# Side chains at a minibinder interface with Micromonospora ribokinase

An arginine stands out at the rim of a mostly hydrophobic site on ribokinase from Micromonospora, where an exposed strand edge runs between leucine-rich helices. The binder is a 92-residue miniprotein. Every structure and outcome here is computed, and none has been measured.

Target sequence: MLGRHHDDPTVAARELRKLGPRAAVVTAGPRGAAYSDADDTVLVPAQQVNVINTSGAGDTFLGTLAARLAHQFPLFHAVADGVAAATNFVRSGKQQ

Starting binder: SRRIRAFLFARRDDDDDDDDLLLLPFTASVSDDDDDDDDTYDFNYTITIGGSIVSSGTITITASSFVEALRLLLEELGLDPSNFIFVLDLAQ

Predicted structure:
């Protein structure tokens, strides 16, 4: 079911919500991330950038998301910050 | 076989305590078998509370889908999904 999904993160987020969590967040690499909660299902797109290596982008997203959630940011802001951080990481990984 | 990475976050709404943030990072490896009804999921997980590891382990679950396997994992760990935000990493 979910393992056969063709990378539509909003559908995946809605499926995960059926388990009963307060919200579900699904990352989809260059397409950004989606979340679904009691009010909304939202796709937060990533800025398209020309990248060769995305290693570490997922960890950057998750670390940023976790930090924002620990500070009780609204979910939309936490996910948006995660997407932005991952995009900045892959854009150069160094100094840009 | 395929690998799925996810993280579960729990934080209470009232936030009465200092740092009781619960994190459950896990990976799941899915094995094809001859039974078309079910697949085998090998979960490898860690549970931290306030940044300290309080549990870790592996659990093998046979289920018809990843969502059902995850439901069974949470039941085995005694975790109520309503307390969590689920984060699934599709980009591998």
């Amino acid at each position: 079911m979910l393992g056969r999904h063709h990378d539509d993160p909003t559908v995946a987020a809605r499926e995960l919500r059926k388990l009963g969590p307060r919200a579900a967040v699904v990352t989809a690499g260059p397409r950004g991330a989606a979340y679904s909660d009691a009010d909304d299902t939202v796709l937060v797109p990533a800025q398209q950038v020309n990248v060769i290596n995305t290693s570490g982008a997922g960890d950057t997203f998750l670390g940023t998301l976790a930090a924002r959630l620990a500070h009780q940011f609204p979910l939309f802001h936490a996910v948006a910050d995660g997407v932005a951080a991952a995009t900045n990481f892959v854009r150069s990984g160094k100094q840009q | 076989s395929r690998r799925i990475r996810a993280f579960l976050f729990a934080r209470r709404d009232d936030d009465d305590d200092d740092d009781d943030l619960l994190l459950l990072p896990f990976t799941a490896s899915v094995s094809d078998d001859d039974d078309d009804d079910d697949d085998t999921y090998d979960f490898n997980y860690t549970i931290t509370i306030g940044g300290s590891i309080v549990s870790s382990g592996t659990i093998t679950i046979t289920a018809s889908s990843f969502v059902e396997a995850l439901r069974l994992l949470l039941e085995e760990l005694g975790l109520d999904p309503s307390n969590f935000i689920f984060v699934l990493d599709l980009a591998q």

The binder's fifth strand pairs with the target's edge, with residues 84 to 90 making backbone hydrogen bonds from target Arg22 to Thr27. The binder's helix lies against target Leu2 and Leu19, and its first strand crosses the target helix bearing Leu62, Ala66 and Leu69. All substitutions are in the binder, and each variant is compared with the parent, the best design up to that point.

## Asp13 to Asn and Leu88 to Ala

This variant ranks lower than the parent. Ala88 keeps its backbone hydrogen bonds to target Val25 and Thr27 but loses leucine's packing against target Leu2 and Leu16, although binder Phe86 now reaches the latter. Neither residue at position 13 makes a steady contact, so the lost hydrophobic bulk is the likelier cause.

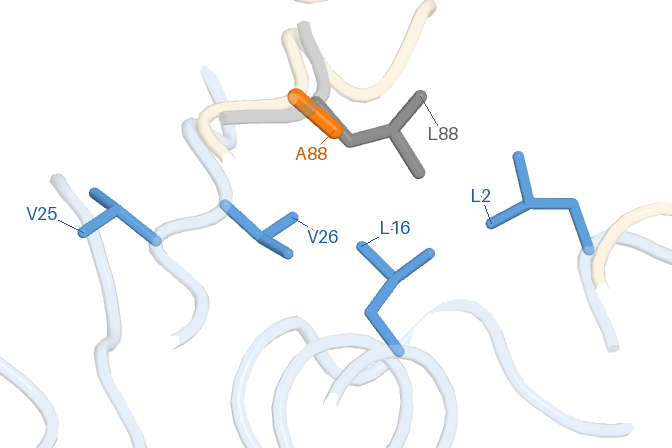
Leu88 to Ala beside target Leu2, Leu16, Val25 and Val26, with the old side chain gray, the new one orange and the target blue. Throughout, dashed lines are the polar contacts of just the one model drawn; the text follows the consensus of the predictions, so the two can differ.

## Asp15 to Pro, Phe84 to His and Phe86 to Tyr

The calculation strongly disfavors this combination. Both strand positions keep their backbone pairing, but Tyr86 loses contact with target Ala24, and binder Leu90 loses a hydrogen bond to target Thr27. Tyrosine's hydroxyl may suit the nonpolar surface by target Leu19 and Pro21 poorly. His84 or Pro15, which has no steady target contact, could instead be disturbing the fold.

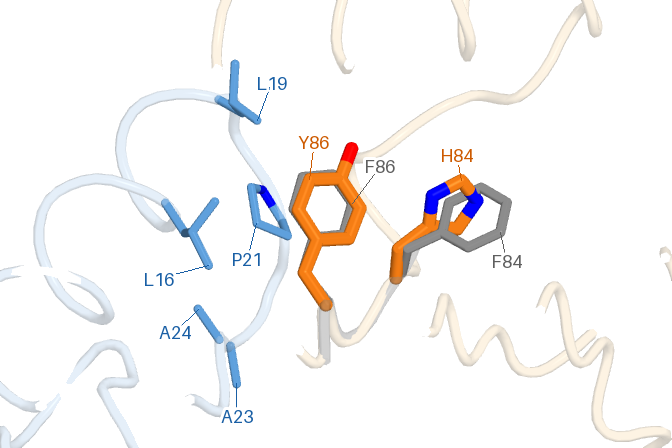
Phe86 to Tyr and Phe84 to His, with target Leu16, Leu19, Pro21, Ala23 and Ala24.

## Asp18 to Pro and Ser29 to Ile

The pair comes out ahead in the prediction and becomes the parent. Neither position touches the target steadily, before or after, so contacts do not explain the gain. Proline may stiffen an aspartate-rich loop, and isoleucine generally suits a strand such as the one holding position 29.

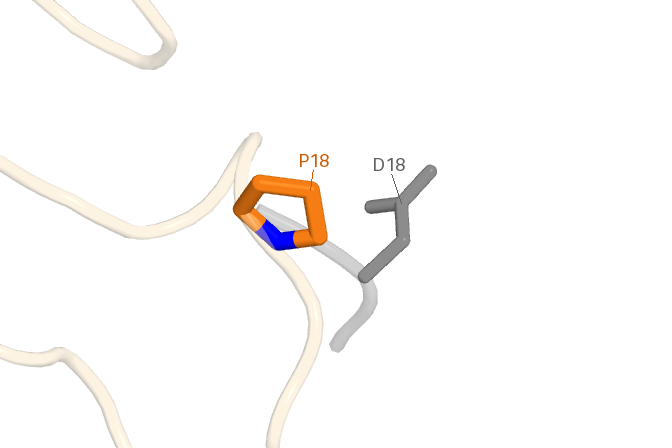
Asp18 to Pro, with the old binder laid onto the new pose and no target residue close enough to draw.

## Leu21 to Tyr, Asp39 to Glu and Ala91 to Asn

This variant ranks higher, and all three substitutions are carried forward. Tyr21 rests on target Ala70 as leucine did, Asn91 packs against target Gly29, which alanine only grazed, and Glu39 makes no steady contact. Binder Phe7 takes over target Leu69 from binder Ile85, while binder Leu23 gains target Ala66. A closer fit along that target helix may help, but no substitution can be credited alone.

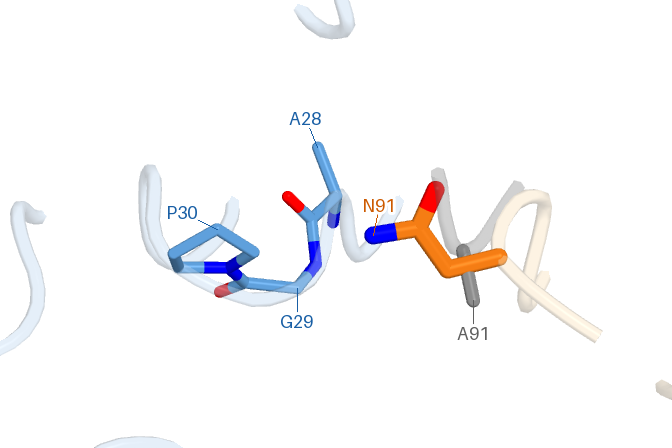
Ala91 to Asn beside target Ala28, Gly29 and Pro30.

## Phe9 to Leu, Leu70 to Glu and Ser82 to Lys

These changes fall far behind in the prediction. Leu9 loses the aromatic ring's hold on target Leu69 and Ala70, and binder Phe7 also leaves Leu69. Glu70 still meets target Leu19 but brings a charge to a hydrophobic contact, while Lys82, like serine, only brushes the target's Gly20 to Arg22 loop. The parent's salt bridge from binder Asp13 to target Arg22 disappears too, leaving several plausible causes.

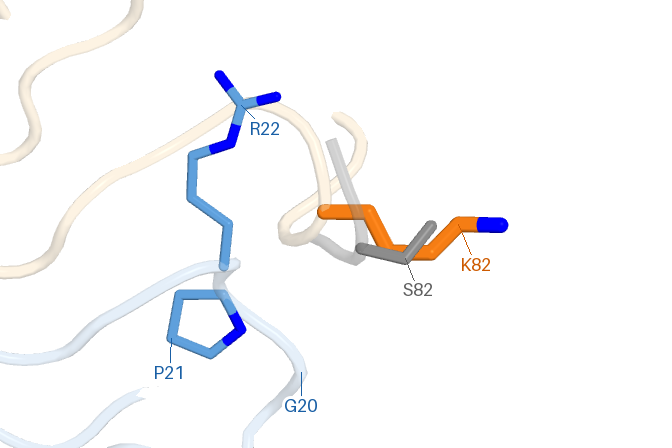
Ser82 to Lys near target Gly20, Pro21 and Arg22.

## Arg11 to Ala, Leu23 to Ile and Ser82 to Gln

The variant ranks far lower. Arg11 hydrogen-bonds to the backbone of target Ala70 and lies against target Gln72, and alanine does neither. Ile23, branched closer to the backbone than leucine, loses target Ala66, while Gln82 remains peripheral. Weaker anchoring around the end of this target helix probably accounts for the drop.

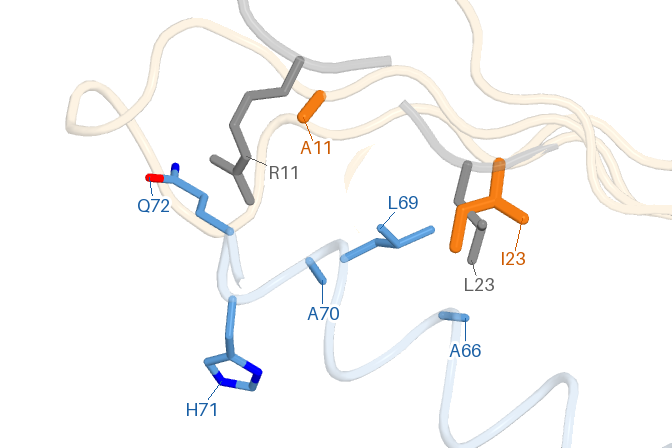
Arg11 to Ala and Leu23 to Ile, with target Ala66, Leu69, Ala70, His71 and Gln72.

## Asp19 to Asn and Val67 to Glu

The ranking is essentially unchanged, and the parent stays. Glu67 keeps valine's contacts with target Leu2 and Leu19, perhaps packing through its methylene groups while the charge faces solvent. Binder Arg71 slips off target Leu19, and binder position 19 has no steady contact in either form.

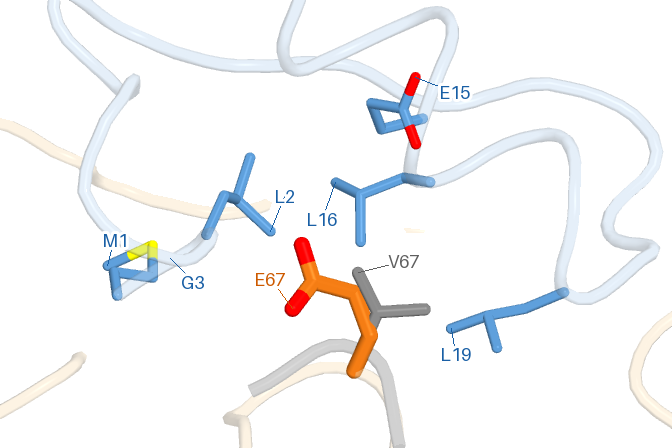
Val67 to Glu among target Met1, Leu2, Gly3, Glu15, Leu16 and Leu19.

## Val67 to Glu and Glu76 to Arg

This pair comes out level with the parent. Here Glu67 only skims target Leu16 and Leu19, and binder Arg71 and Pro81 both lose the latter. Position 76 reverses charge without engaging the target. These outer contacts with target Leu19 appear to contribute little.

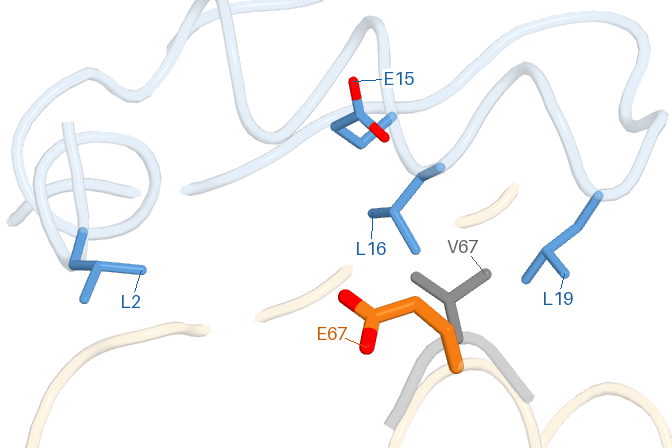
Val67 to Glu near target Leu2, Glu15, Leu16 and Leu19.

## Phe84 to Tyr, Ile85 to Phe and Phe86 to Asn

The calculation disfavors this variant by a wide margin. Backbone pairing survives, including at Tyr84, but the small, polar Asn86 keeps only target Pro21 and gives up target Leu19. Phe85 reaches target Leu69 as binder Phe7 loses it. The Arg11 hydrogen bond and Asp13 salt bridge also vanish, suggesting that side chains on this strand help seat the rest of the binder.

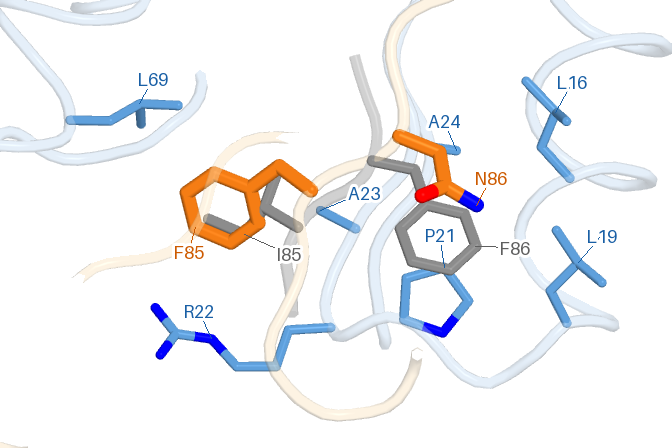
Phe86 to Asn and Ile85 to Phe, with target Leu16, Leu19, Pro21 to Ala24, and Leu69.

## Arg2 to Tyr, Asp13 to Glu and Leu88 to Ala

This set ranks well below the parent. Ala88 again loses target Leu16, which binder Phe86 again picks up. Glu13 keeps aspartate's charge but not its salt bridge to target Arg22, and Tyr2 adds a contact with target Gly3. A second decline with Ala88 strengthens the case for leucine, though neither variant isolates it.

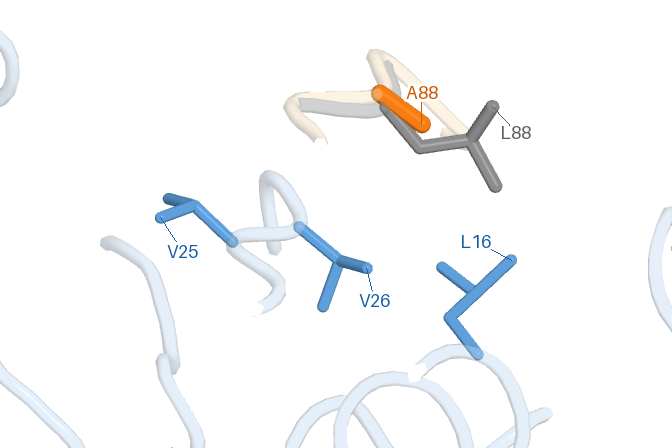
Leu88 to Ala beside target Leu16, Val25 and Val26.

## Ser65 to Thr and Val67 to Glu

The prediction barely distinguishes this variant from the parent. Thr65 loosens serine's contact with target Met1, while Glu67 retains target Leu2 and Leu19. Glutamate has now been tolerated alongside three different partners, as might be expected of a partly exposed position.

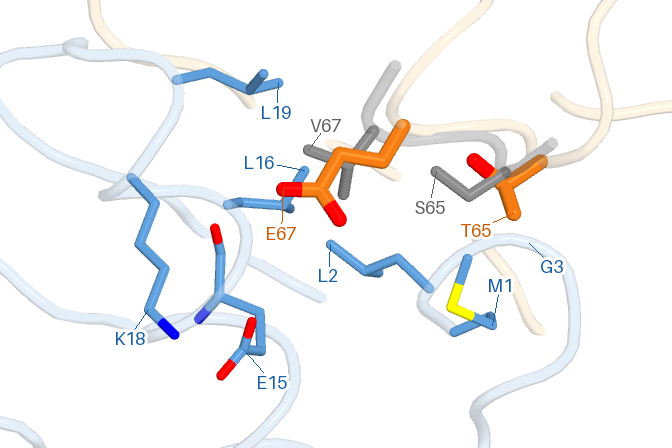
Val67 to Glu and Ser65 to Thr, with target Met1, Leu2, Gly3, Glu15, Leu16, Lys18 and Leu19.

## Arg11 to Leu, Pro18 to Gln and Arg71 to Ile

The variant comes out far behind. Leucine's side chain cannot donate a hydrogen bond, and Leu11 leaves target Ala70 and Gln72 for target Arg22. Gln18 loses proline's faint contacts with those same two residues, and Ile71 hardly reaches target Leu19. Binder Phe7 sheds target Leu65, Ala66 and Leu69, a loss that new contacts from binder Phe9 and Val67 apparently fail to offset.

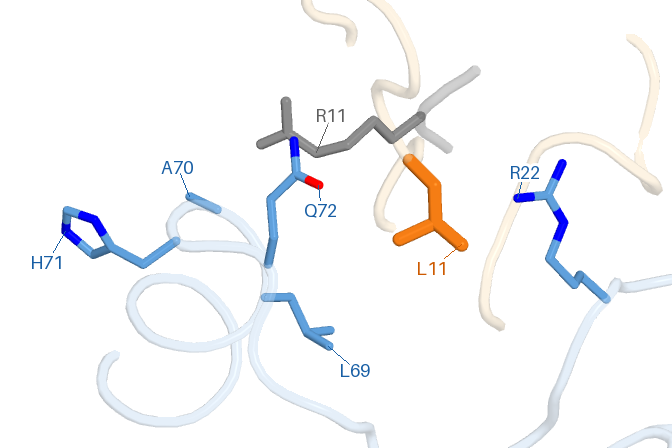
Arg11 to Leu, with target Arg22, Leu69, Ala70, His71 and Gln72.

## Asp19 to Asn and Gly50 to Asn

The calculation shows no clear preference. Binder Asn19 gains a hydrogen bond to target Gln72, the salt bridge from binder Asp13 to target Arg22 is lost, and position 50 has no steady contact either way. The two polar changes may cancel, or both may matter little at this exposed rim.

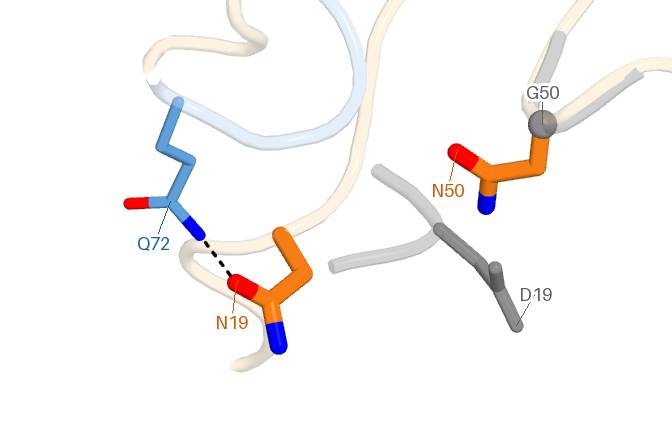
Asp19 to Asn and Gly50 to Asn, with target Gln72 and the old binder laid onto the new pose.

## Arg71 to Gln and Asn83 to Gln

This variant ranks about even with the parent. Gln71 lies on target Leu19 as arginine did, so the positive charge seems unnecessary. Gln83, like asparagine, makes only a glancing contact with target Arg22.

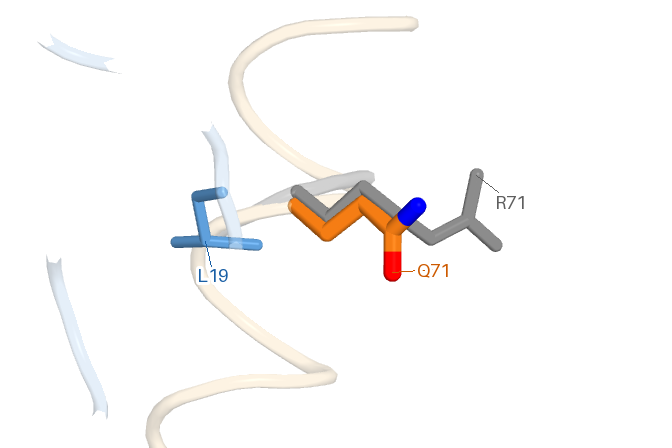
Arg71 to Gln beside target Leu19.

## Arg11 to Ser, Val67 to Tyr and Leu88 to Asn

The prediction puts this combination far behind. The short Ser11 loses target Ala70 and Gln72. Asn88 keeps its backbone bonds and still touches target Leu16, but with a polar amide, while Tyr67 spreads over target Glu15, Leu16 and Leu19. Binder Arg5 loses its salt bridge to target Asp59, and binder Phe7 leaves target Leu65 and Ala66. Scattered new packing elsewhere does not appear to compensate.

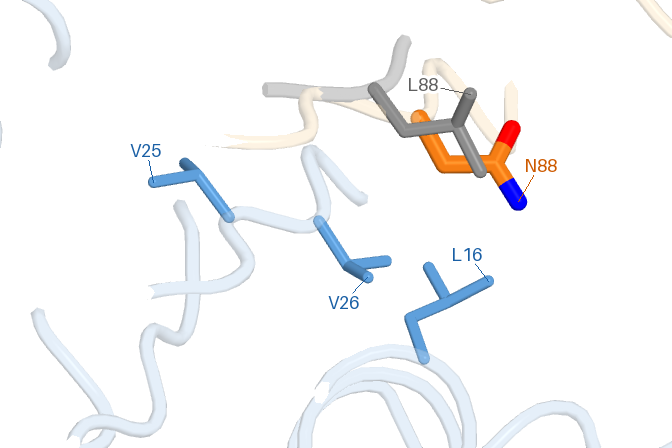
Leu88 to Asn beside target Leu16, Val25 and Val26.

## Tyr21 to Gln, Phe84 to Met and Ile85 to Arg

These substitutions are strongly disfavored. Gln21 scarcely meets target Ala70, and Arg85 trades isoleucine's packing on target Ala23 for a contact with the like-charged target Arg22. Met84 preserves the backbone bond. Despite a few gains elsewhere, binder Phe7 loses target Leu65 and Leu69 and binder Phe9 loses target Ala70, so looser packing on that helix is a plausible cause.

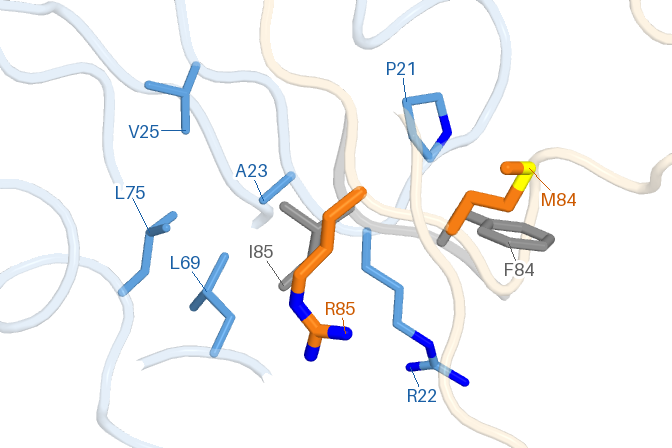
Ile85 to Arg and Phe84 to Met, with target Pro21, Arg22, Ala23, Val25, Leu69 and Leu75.

## What the predictions favor

The best design carries Pro18, Tyr21, Ile29, Glu39 and Asn91. It ranks far higher than the start, and its predicted interface is confident.

Final binder: SRRIRAFLFARRDDDDDPDDYLLLPFTAIVSDDDDDDDETYDFNYTITIGGSIVSSGTITITASSFVEALRLLLEELGLDPSNFIFVLDLNQ

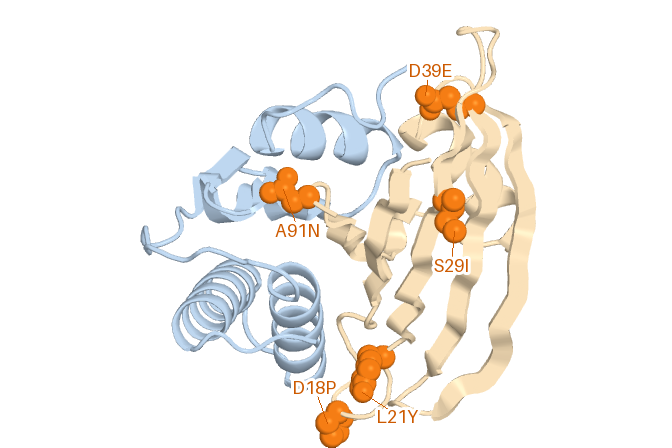
The whole final complex, with the target pale blue, the binder pale orange and the side chains that differ from the start as orange spheres.

The predictions favor a binder strand paired along target Arg22 to Thr27 and carrying hydrophobic side chains: Ile85 on target Ala23, Phe86 on target Leu19 and Pro21, Val87 on target Val25 and Leu65, and Leu88 on target Leu16. Pairing alone seems insufficient, since it persists in many lower-ranked variants.

On the target helix from Leu62 to Ala70, the favored design places binder Phe7, Phe9, Tyr21 and Leu23, with Arg11 hydrogen-bonding at the helix end. Salt bridges from binder Arg5 to target Asp59 and binder Asp13 to target Arg22 flank the site, though the second can be lost without a clear penalty. Glutamate at binder position 67 and glutamine at 71 are tolerated.

Because every variant combines substitutions, individual assignments remain inferences. The calculations argue against replacing Arg11 or Phe84, shrinking Phe9 or Leu88, and putting polar or charged groups at binder positions 70, 85, 86 and 88.